# Side-chain swaps in a minibinder against a bacterial PaaI family thioesterase

The starting design was a helical minibinder of 71 residues, modelled against the strands and adjoining loops of a bacterial PaaI family thioesterase.

Target sequence: MDKQALQAHFEQVLADAEPEFGKFFLARFYGLDIEYVGERCRVTLPIREHTLNPVGKLHGGVLATALDVSMGHLIHHVTGQGGSTVEMKIQYLRPADSGRIVCEACFLKQGRSLAFMESRATNEDGKLIAVATATWAMPKPQG

Starting design: GEYDPEVARIVEQYTNPNILKAMAAHVTDYVDDPELEKEVEKIVQDDNATLDELHAMVKKALKAYDKEYGQ

Backbone model:
Amino acid sequence: MDKQALQAHFEQVLADAEPEFGKFFLARFYGLDIEYVGERCRVTLPIREHTLNPVGKLHGGVLATALDVSMGHLIHHVTGQGGSTVEMKIQYLRPADSGRIVCEACFLKQGRSLAFMESRATNEDGKLIAVATATWAMPKPQG
Amino acid sequence: GEYDPEVARIVEQYTNPNILKAMAAHVTDYVDDPELEKEVEKIVQDDNATLDELHAMVKKALKAYDKEYGQ
């Protein structure tokens, strides 16, 4: 692990992070790229040394963060506000240790108070790495 | 409407008490109804709440949300 490079990254993230959608500390520290394509939110997670577990594979908790972010940012994109995760279940189907993971979230059912969502994580070869299903409490309507 | 009937129907398919408790609690957080908040907290702490009671509580939370914010 290049600790000097990681320390420089951490200091840059502290300088740039803001408590806002798309800009918060975890998104910047993990290098998440967040974009919206049609009715979906796409989060790209680069695999880096600080995202690995002790056996050298992408940490399940880091991947869970990217999956959760993809669903929460889709809600924010369509409503202008943040929802809250009621529950999330993840099935980890394939390990990963390099490259980038794309998490793509969609609504399975968008109700007024509850939404049921899915996010699918794929590697650069198009193989399914993980699938999350979740229930979200929707934010109150603005005005 | 009074509440979203399609969402209510989907909720009826859930049988995990902890998920139903979480649904009720999270939806109620958006509703300004202190009596409902007390009712939800009571059922969340009740390890013996029945499936019917949990479904009824979630439906009550959905109704309160739609009453406050619905069309």
């Amino acid at each position: 692990m290049d600790k000097q490079a990681l320390q420089a990254h951490f200091e840059q993230v502290l300088a740039d992070a803001e408590p806002e959608f798309g800009k918060f500390f975890l998104a910047r520290f993990y290098g998440l790229d967040i974009e919206y394509v049609g009715e979906r939110c796409r989060v790209t997670l680069p695999i880096r040394e600080h995202t690995l577990n002790p056996v050298g594979k992408l940490h399940g908790g880091v991947l869970a963060t990217a999956l959760d972010v993809s669903m929460g940012h889709l809600i924010h994109h369509v409503t202008g506000q943040g929802g809250s995760t009621v529950e999330m279940k993840i099935q980890y189907l394939r390990p990963a240790d390099s490259g980038r993971i794309v998490c793509e979230a969609c609504f399975l059912k968008q109700g007024r108070s509850l939404a049921f969502m899915e996010s699918r994580a794929t590697n650069e070869d198009g193989k399914l790495i993980a699938v999350a299903t979740a229930t979200w409490a929707m934010p109150k309507p603005q005005g | 409407g009074e509440y979203d009937p399609e969402v209510a129907r989907i909720v009826e398919q859930y049988t995990n008490p902890n998920i139903l408790k979480a649904m009720a609690a999270h939806v109620t957080d958006y509703v300004d109804d202190p009596e409902l908040e007390k009712e939800v907290e009571k059922i969340v702490q009740d390890d013996n709440a029945t499936l019917d009671e949990l479904h009824a509580m979630v439906k009550k939370a959905l109704k309160a949300y739609d009453k406050e914010y619905g069309q």

Binder helix 1 lay against target K109, L114 and F116, while helix 2 ran from target E87 and V86 toward A137–K140. Helix 4 met target L114 and the loops bearing R112 and P139. All structures and binding outcomes described here were computed predictions, not measurements.

Swaps always refer to the binder. Each mutant was compared with the parent sequence, meaning the best design at that point.

## D4E, E6F, V11L and Y14H

The D4E/E6F/V11L/Y14H mutant was predicted to bind worse and was dropped. Binder E6 had formed a salt bridge with target K109, and binder Y14 had rested against target F116. The mutant could not be placed reliably, so loss of the charge pair was only one plausible cause.

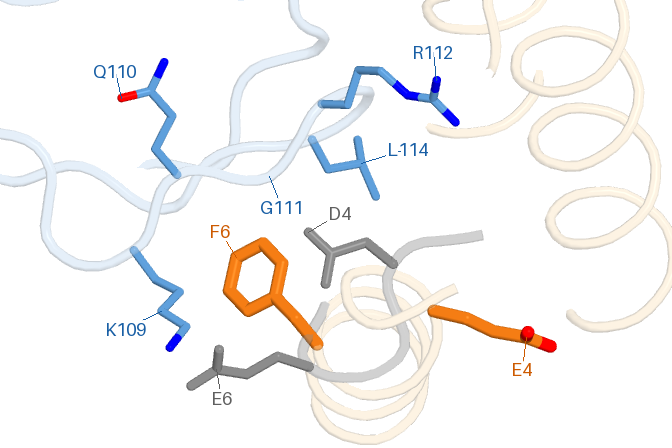
E6F and D4E near target K109, G111 and R112, with old side chains gray, new ones orange and target residues blue. These views use one predicted model apiece and draw its polar contacts as dashes; the text goes by what most predictions agree on, which may be fewer bonds.

## G1S and Y30R

Together, G1S and Y30R were predicted to be helpful, and both entered the parent sequence. In helix 2, the tyrosine had lain along target A137–K140. Arginine instead hydrogen-bonded to target S84 and the backbone of A137 and M138, suggesting that this site suited a long hydrogen-bond donor. Binder position 1 made no lasting contact, so Y30R was the likelier contributor, though it was not tested alone.

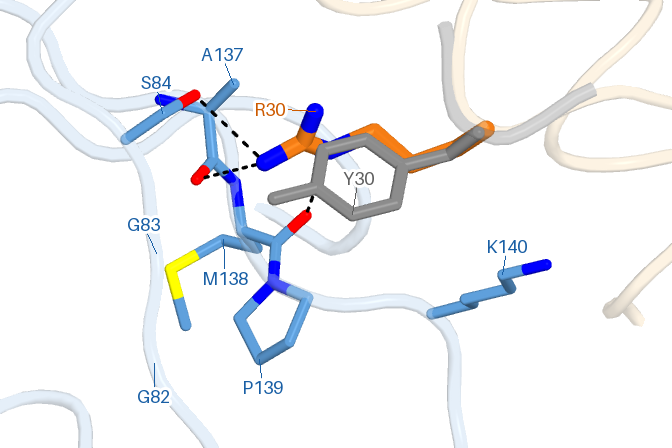
Y30R beside target S84 and A137–K140.

## D4H and H26N

Combining D4H with H26N was predicted to be harmful, and neither was kept. Binder N26 still touched target V86 and A137 but lacked the histidine's hydrogen bond to target S84, perhaps because of its shorter reach. Binder position 4 stayed at the fringe of the interface.

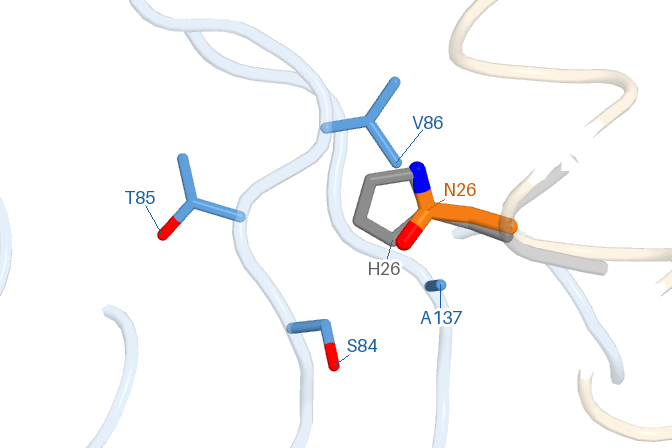
H26N beside target S84, V86 and A137.

## M23P and D66E

M23P with D66E was predicted to be severely damaging and was rejected. Binder M23 had packed against target L114 and T135, and binder D66 had paired with target R112. No dependable pose emerged. Proline lacks a backbone amide hydrogen and may have disrupted helix 2, although the longer acid could also have contributed.

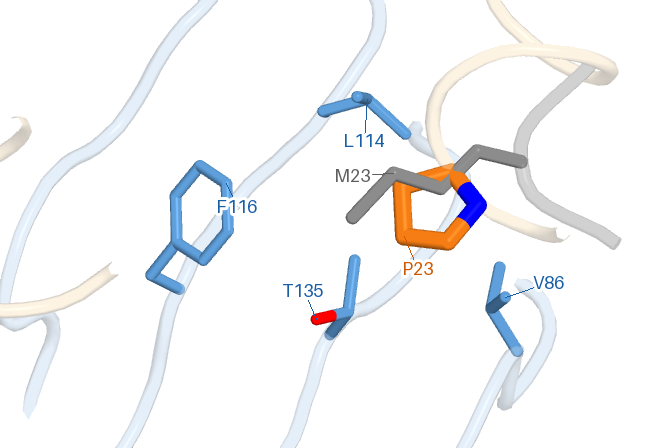
M23P among target L114, F116 and T135.

## Y14F, R30K and Y65R

The mutant carrying Y14F, R30K and Y65R was predicted to bind far worse and was discarded. Binder F14 preserved the contact with target F116, but binder K30 lost the arginine's hydrogen bonds. In helix 4, R65 bonded to the target backbone at S113, M138 and P139 while giving up the tyrosine's contacts with target R112. The new bonds apparently could not offset these losses.

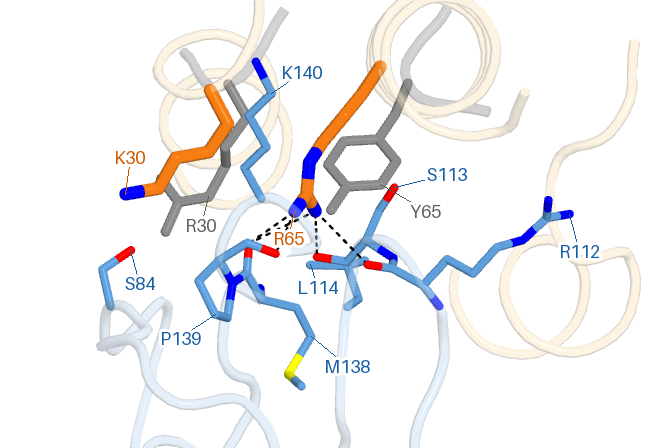
Y65R and R30K near target S84, R112, S113 and M138.

## V7R, Y14N, I19R and Y69S

Much worse binding was predicted for V7R/Y14N/I19R/Y69S, leaving the parent sequence unchanged. The original side chains had covered target L114, F116, E87, K140 and P141. Charged or small polar replacements probably removed much of this packing, but the mutant's placement was too uncertain to tell.

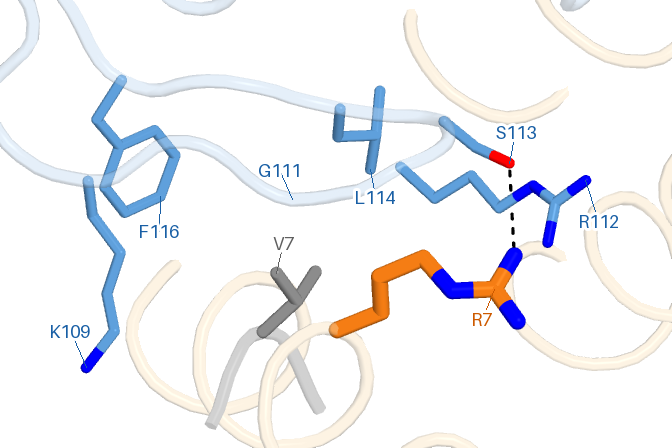
V7R near target K109, L114 and F116.

## N18D and R30Q

The N18D/R30Q pair was predicted to be damaging and was set aside. Binder position 18 had no stable partner before or after. Binder Q30 reached the backbone of target K140 but lost the bonds to target S84, A137 and M138, suggesting that an amide could not replace arginine's broad guanidinium group.

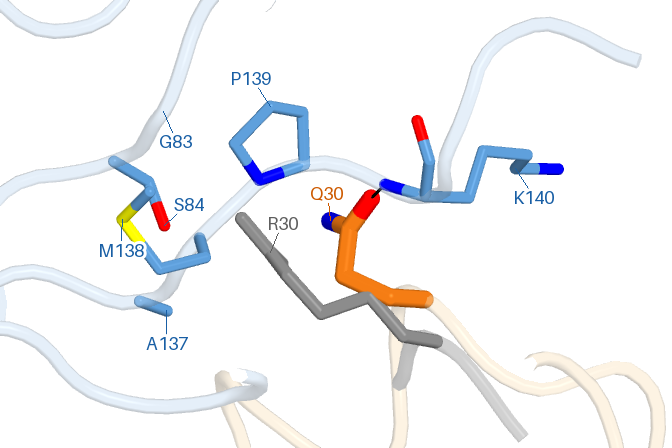
R30Q beside target S84, A137, M138 and K140.

## I19P and A22L

Introducing I19P and A22L was predicted to be very harmful, so neither was retained. Binder I19 had leaned on target E87, while binder A22 had only grazed target V86. Proline may have disturbed the start of helix 2, or leucine may have crowded the target strand, but no reliable pose was available to distinguish these explanations.

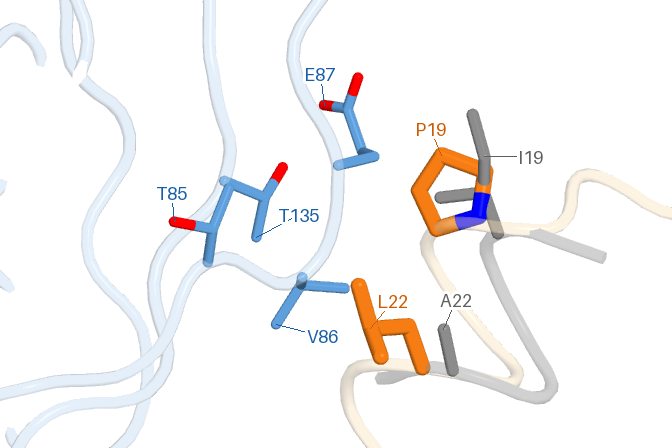
I19P and A22L, overlaid on the earlier design's pose, near target V86 and E87.

## M23I, H26Q, R30K and Y65H

The M23I/H26Q/R30K/Y65H mutant was predicted to bind worse and was not carried forward. Binder I23 still met target L114, but binder Q26 lost the bond to target S84. Binder K30 shifted from target A137 and M138 toward G82–S84, and binder H65 bonded to the target backbone at M138 instead of R112 and P139. Gains elsewhere, including a salt bridge from binder E68 to target K140, seemed insufficient to compensate.

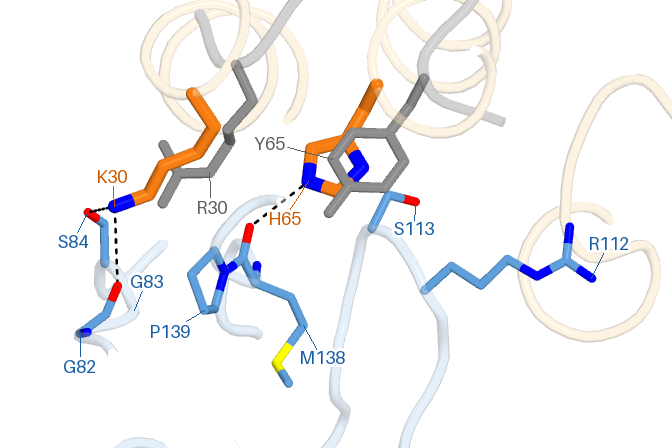
R30K and Y65H near target G82–S84, S113 and M138.

## E2N, R9E and L62M

As a group, E2N, R9E and L62M were predicted to be advantageous and joined the parent sequence. Binder M62 in helix 4 packed against target L114, as leucine had. Binder position 2 still only brushed target R112, and binder position 9 had no regular contact. Binder Y3 regained a backbone hydrogen bond to target R112, but the contacts otherwise left the gain unexplained.

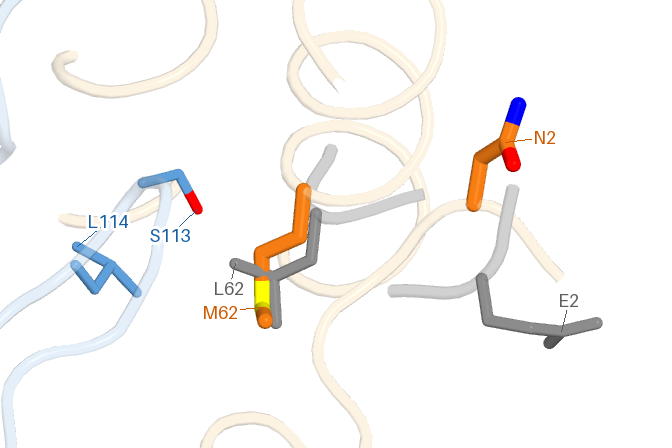
L62M and E2N, shown with target S113 and L114.

## N16D, I19V and H26M

The swaps N16D, I19V and H26M were predicted to be tolerated, with binding about unchanged, and were not adopted. Binder M26 traded the hydrogen bond to target S84 for packing along S84–V86. Binder V19 stayed against target E87, binder D16 had no steady partner, and binder Y14 gained a hydrogen bond to target T135. Gains and losses may have cancelled.

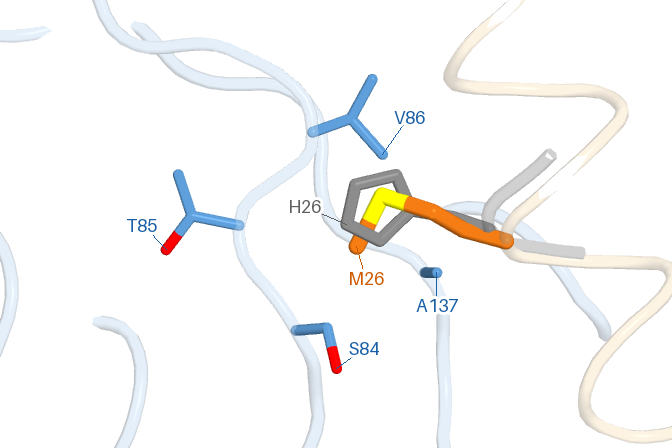
H26M alongside target S84–V86 and A137.

## H26M and Y65H

Pairing H26M with Y65H was predicted to be highly damaging, and the parent sequence stood. Binder M26 packed only against target V86. Binder H65 lost the tyrosine's bonds to target R112 and P139, and binder R30 let go of target A137 and M138. Since H26M had been tolerated in the preceding combination, the smaller ring at binder position 65 was the likelier cause.

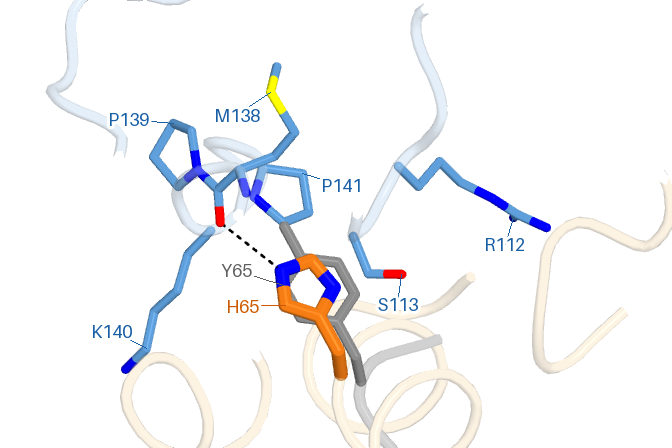
Y65H near target R112, S113, M138 and P139.

## P5E, V7A, N16D and H26M

The P5E/V7A/N16D/H26M mutant was predicted to bind better and became the parent sequence. Binder M26 spread across target S84–V86 and A137, while binder E5 and D16 made no lasting contacts. Binder A7 gave up most of valine's packing, yet binder D4 gained a hydrogen bond to the target R112 backbone, and binder Y14 again bonded to target T135. The smaller alanine may have let helix 1 settle differently, but no swap was isolated.

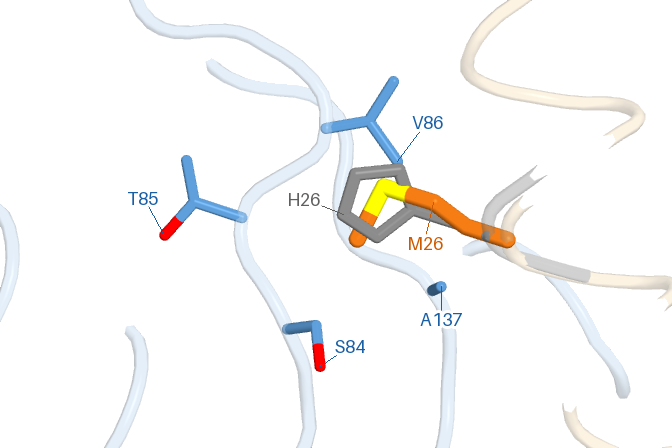
H26M with target S84, T85, V86 and A137.

## M62V and Y65K

With M62V and Y65K, the design was predicted to bind much worse, and both were dropped. Binder V62 touched target S113 rather than L114, and binder K65 lost the tyrosine's bonds to target R112 and P139. Binder Y14 and M23 also lost their packing against target F116 and L114, respectively, suggesting a wider loosening over the hydrophobic patch.

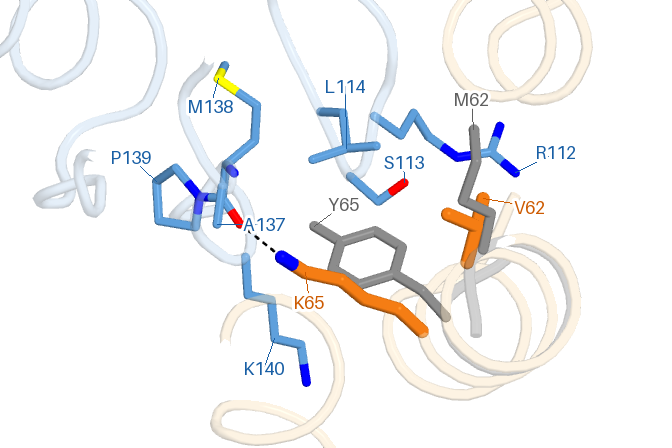
Y65K and M62V near target R112–L114, M138 and P139.

## E6D, Q13M and V58I

The combination of E6D, Q13M and V58I was predicted to be harmful and was not kept. Aspartate, one methylene shorter than glutamate, no longer formed the salt bridge to target K109. This was the most plausible cause, as binder positions 13 and 58 made little or no contact either way.

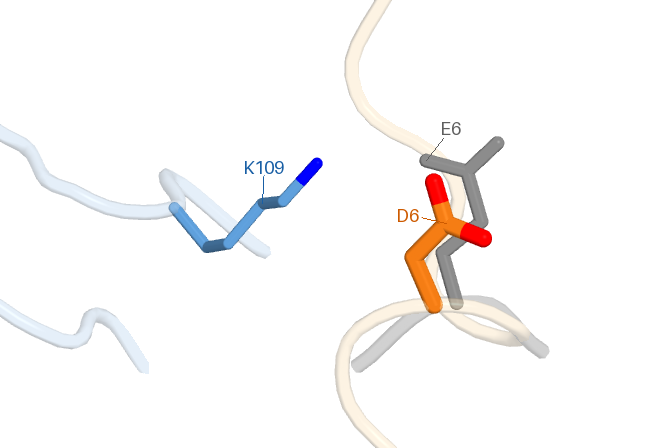
E6D beside target K109.

## A7W and Y65D

Far worse binding was predicted for A7W with Y65D, and the mutant was discarded. Binder W7 packed broadly against target K109 and L114–F116 and bonded to the target backbone, but binder I10 and Y14 lost their hold on target F116. Binder D65 scarcely reached the target loop that tyrosine had engaged. Displacement by the bulky indole, loss of the tyrosine, or both could have been responsible.

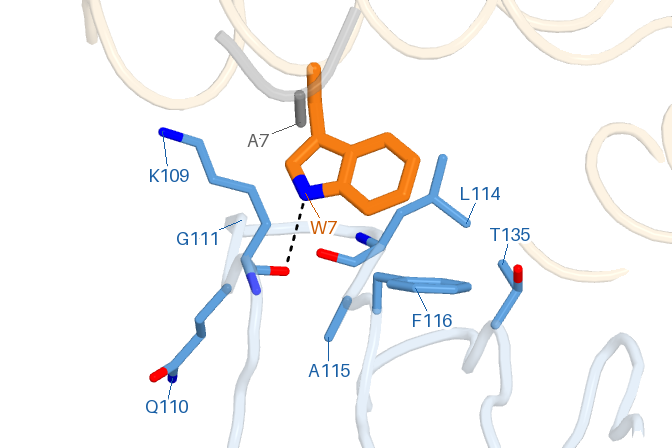
A7W among target K109, L114, A115 and F116.

## The final design

The best design carried G1S, E2N, P5E, V7A, R9E, N16D, H26M, Y30R and L62M. It was predicted to bind far better than the starting design, with a confidently modelled interface.

Final sequence: SNYDEEAAEIVEQYTDPNILKAMAAMVTDRVDDPELEKEVEKIVQDDNATLDELHAMVKKAMKAYDKEYGQ

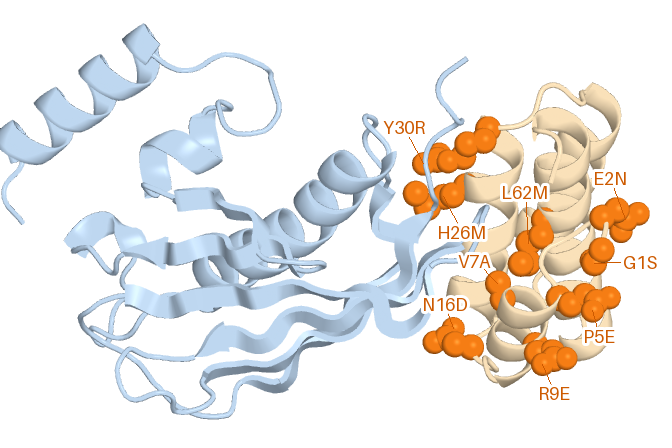
The final complex, with the target pale blue, the binder pale orange and side chains differing from the start as orange spheres.

## What the target wanted from a binder

The predictions favored nonpolar packing on the target's strands, flanked by hydrogen bonds to its backbone. Binder I10 and Y14 covered target F116, and binder M23, V27 and M62 covered target L114. Binder position 26 accommodated histidine or methionine over target S84–V86, with methionine in the best combination.

At the edges, the predictions favored arginine at binder position 30, bonding to target S84, A137 and M138, and tyrosine at binder position 65, bridging target R112 and P139. Every mutant that replaced either was predicted to bind worse, although each also carried other swaps. Acidic binder E6 and D66 paired with target K109 and R112, respectively, and aromatic binder Y69 lay against target K140 and P141.

As far as these combined swaps could show, the changes to avoid in the binder were proline in helix 2, a shorter or uncharged residue at position 6, and polar replacements at several packing positions at once. New contacts that came at the expense of binder R30 or Y65 were also disfavored.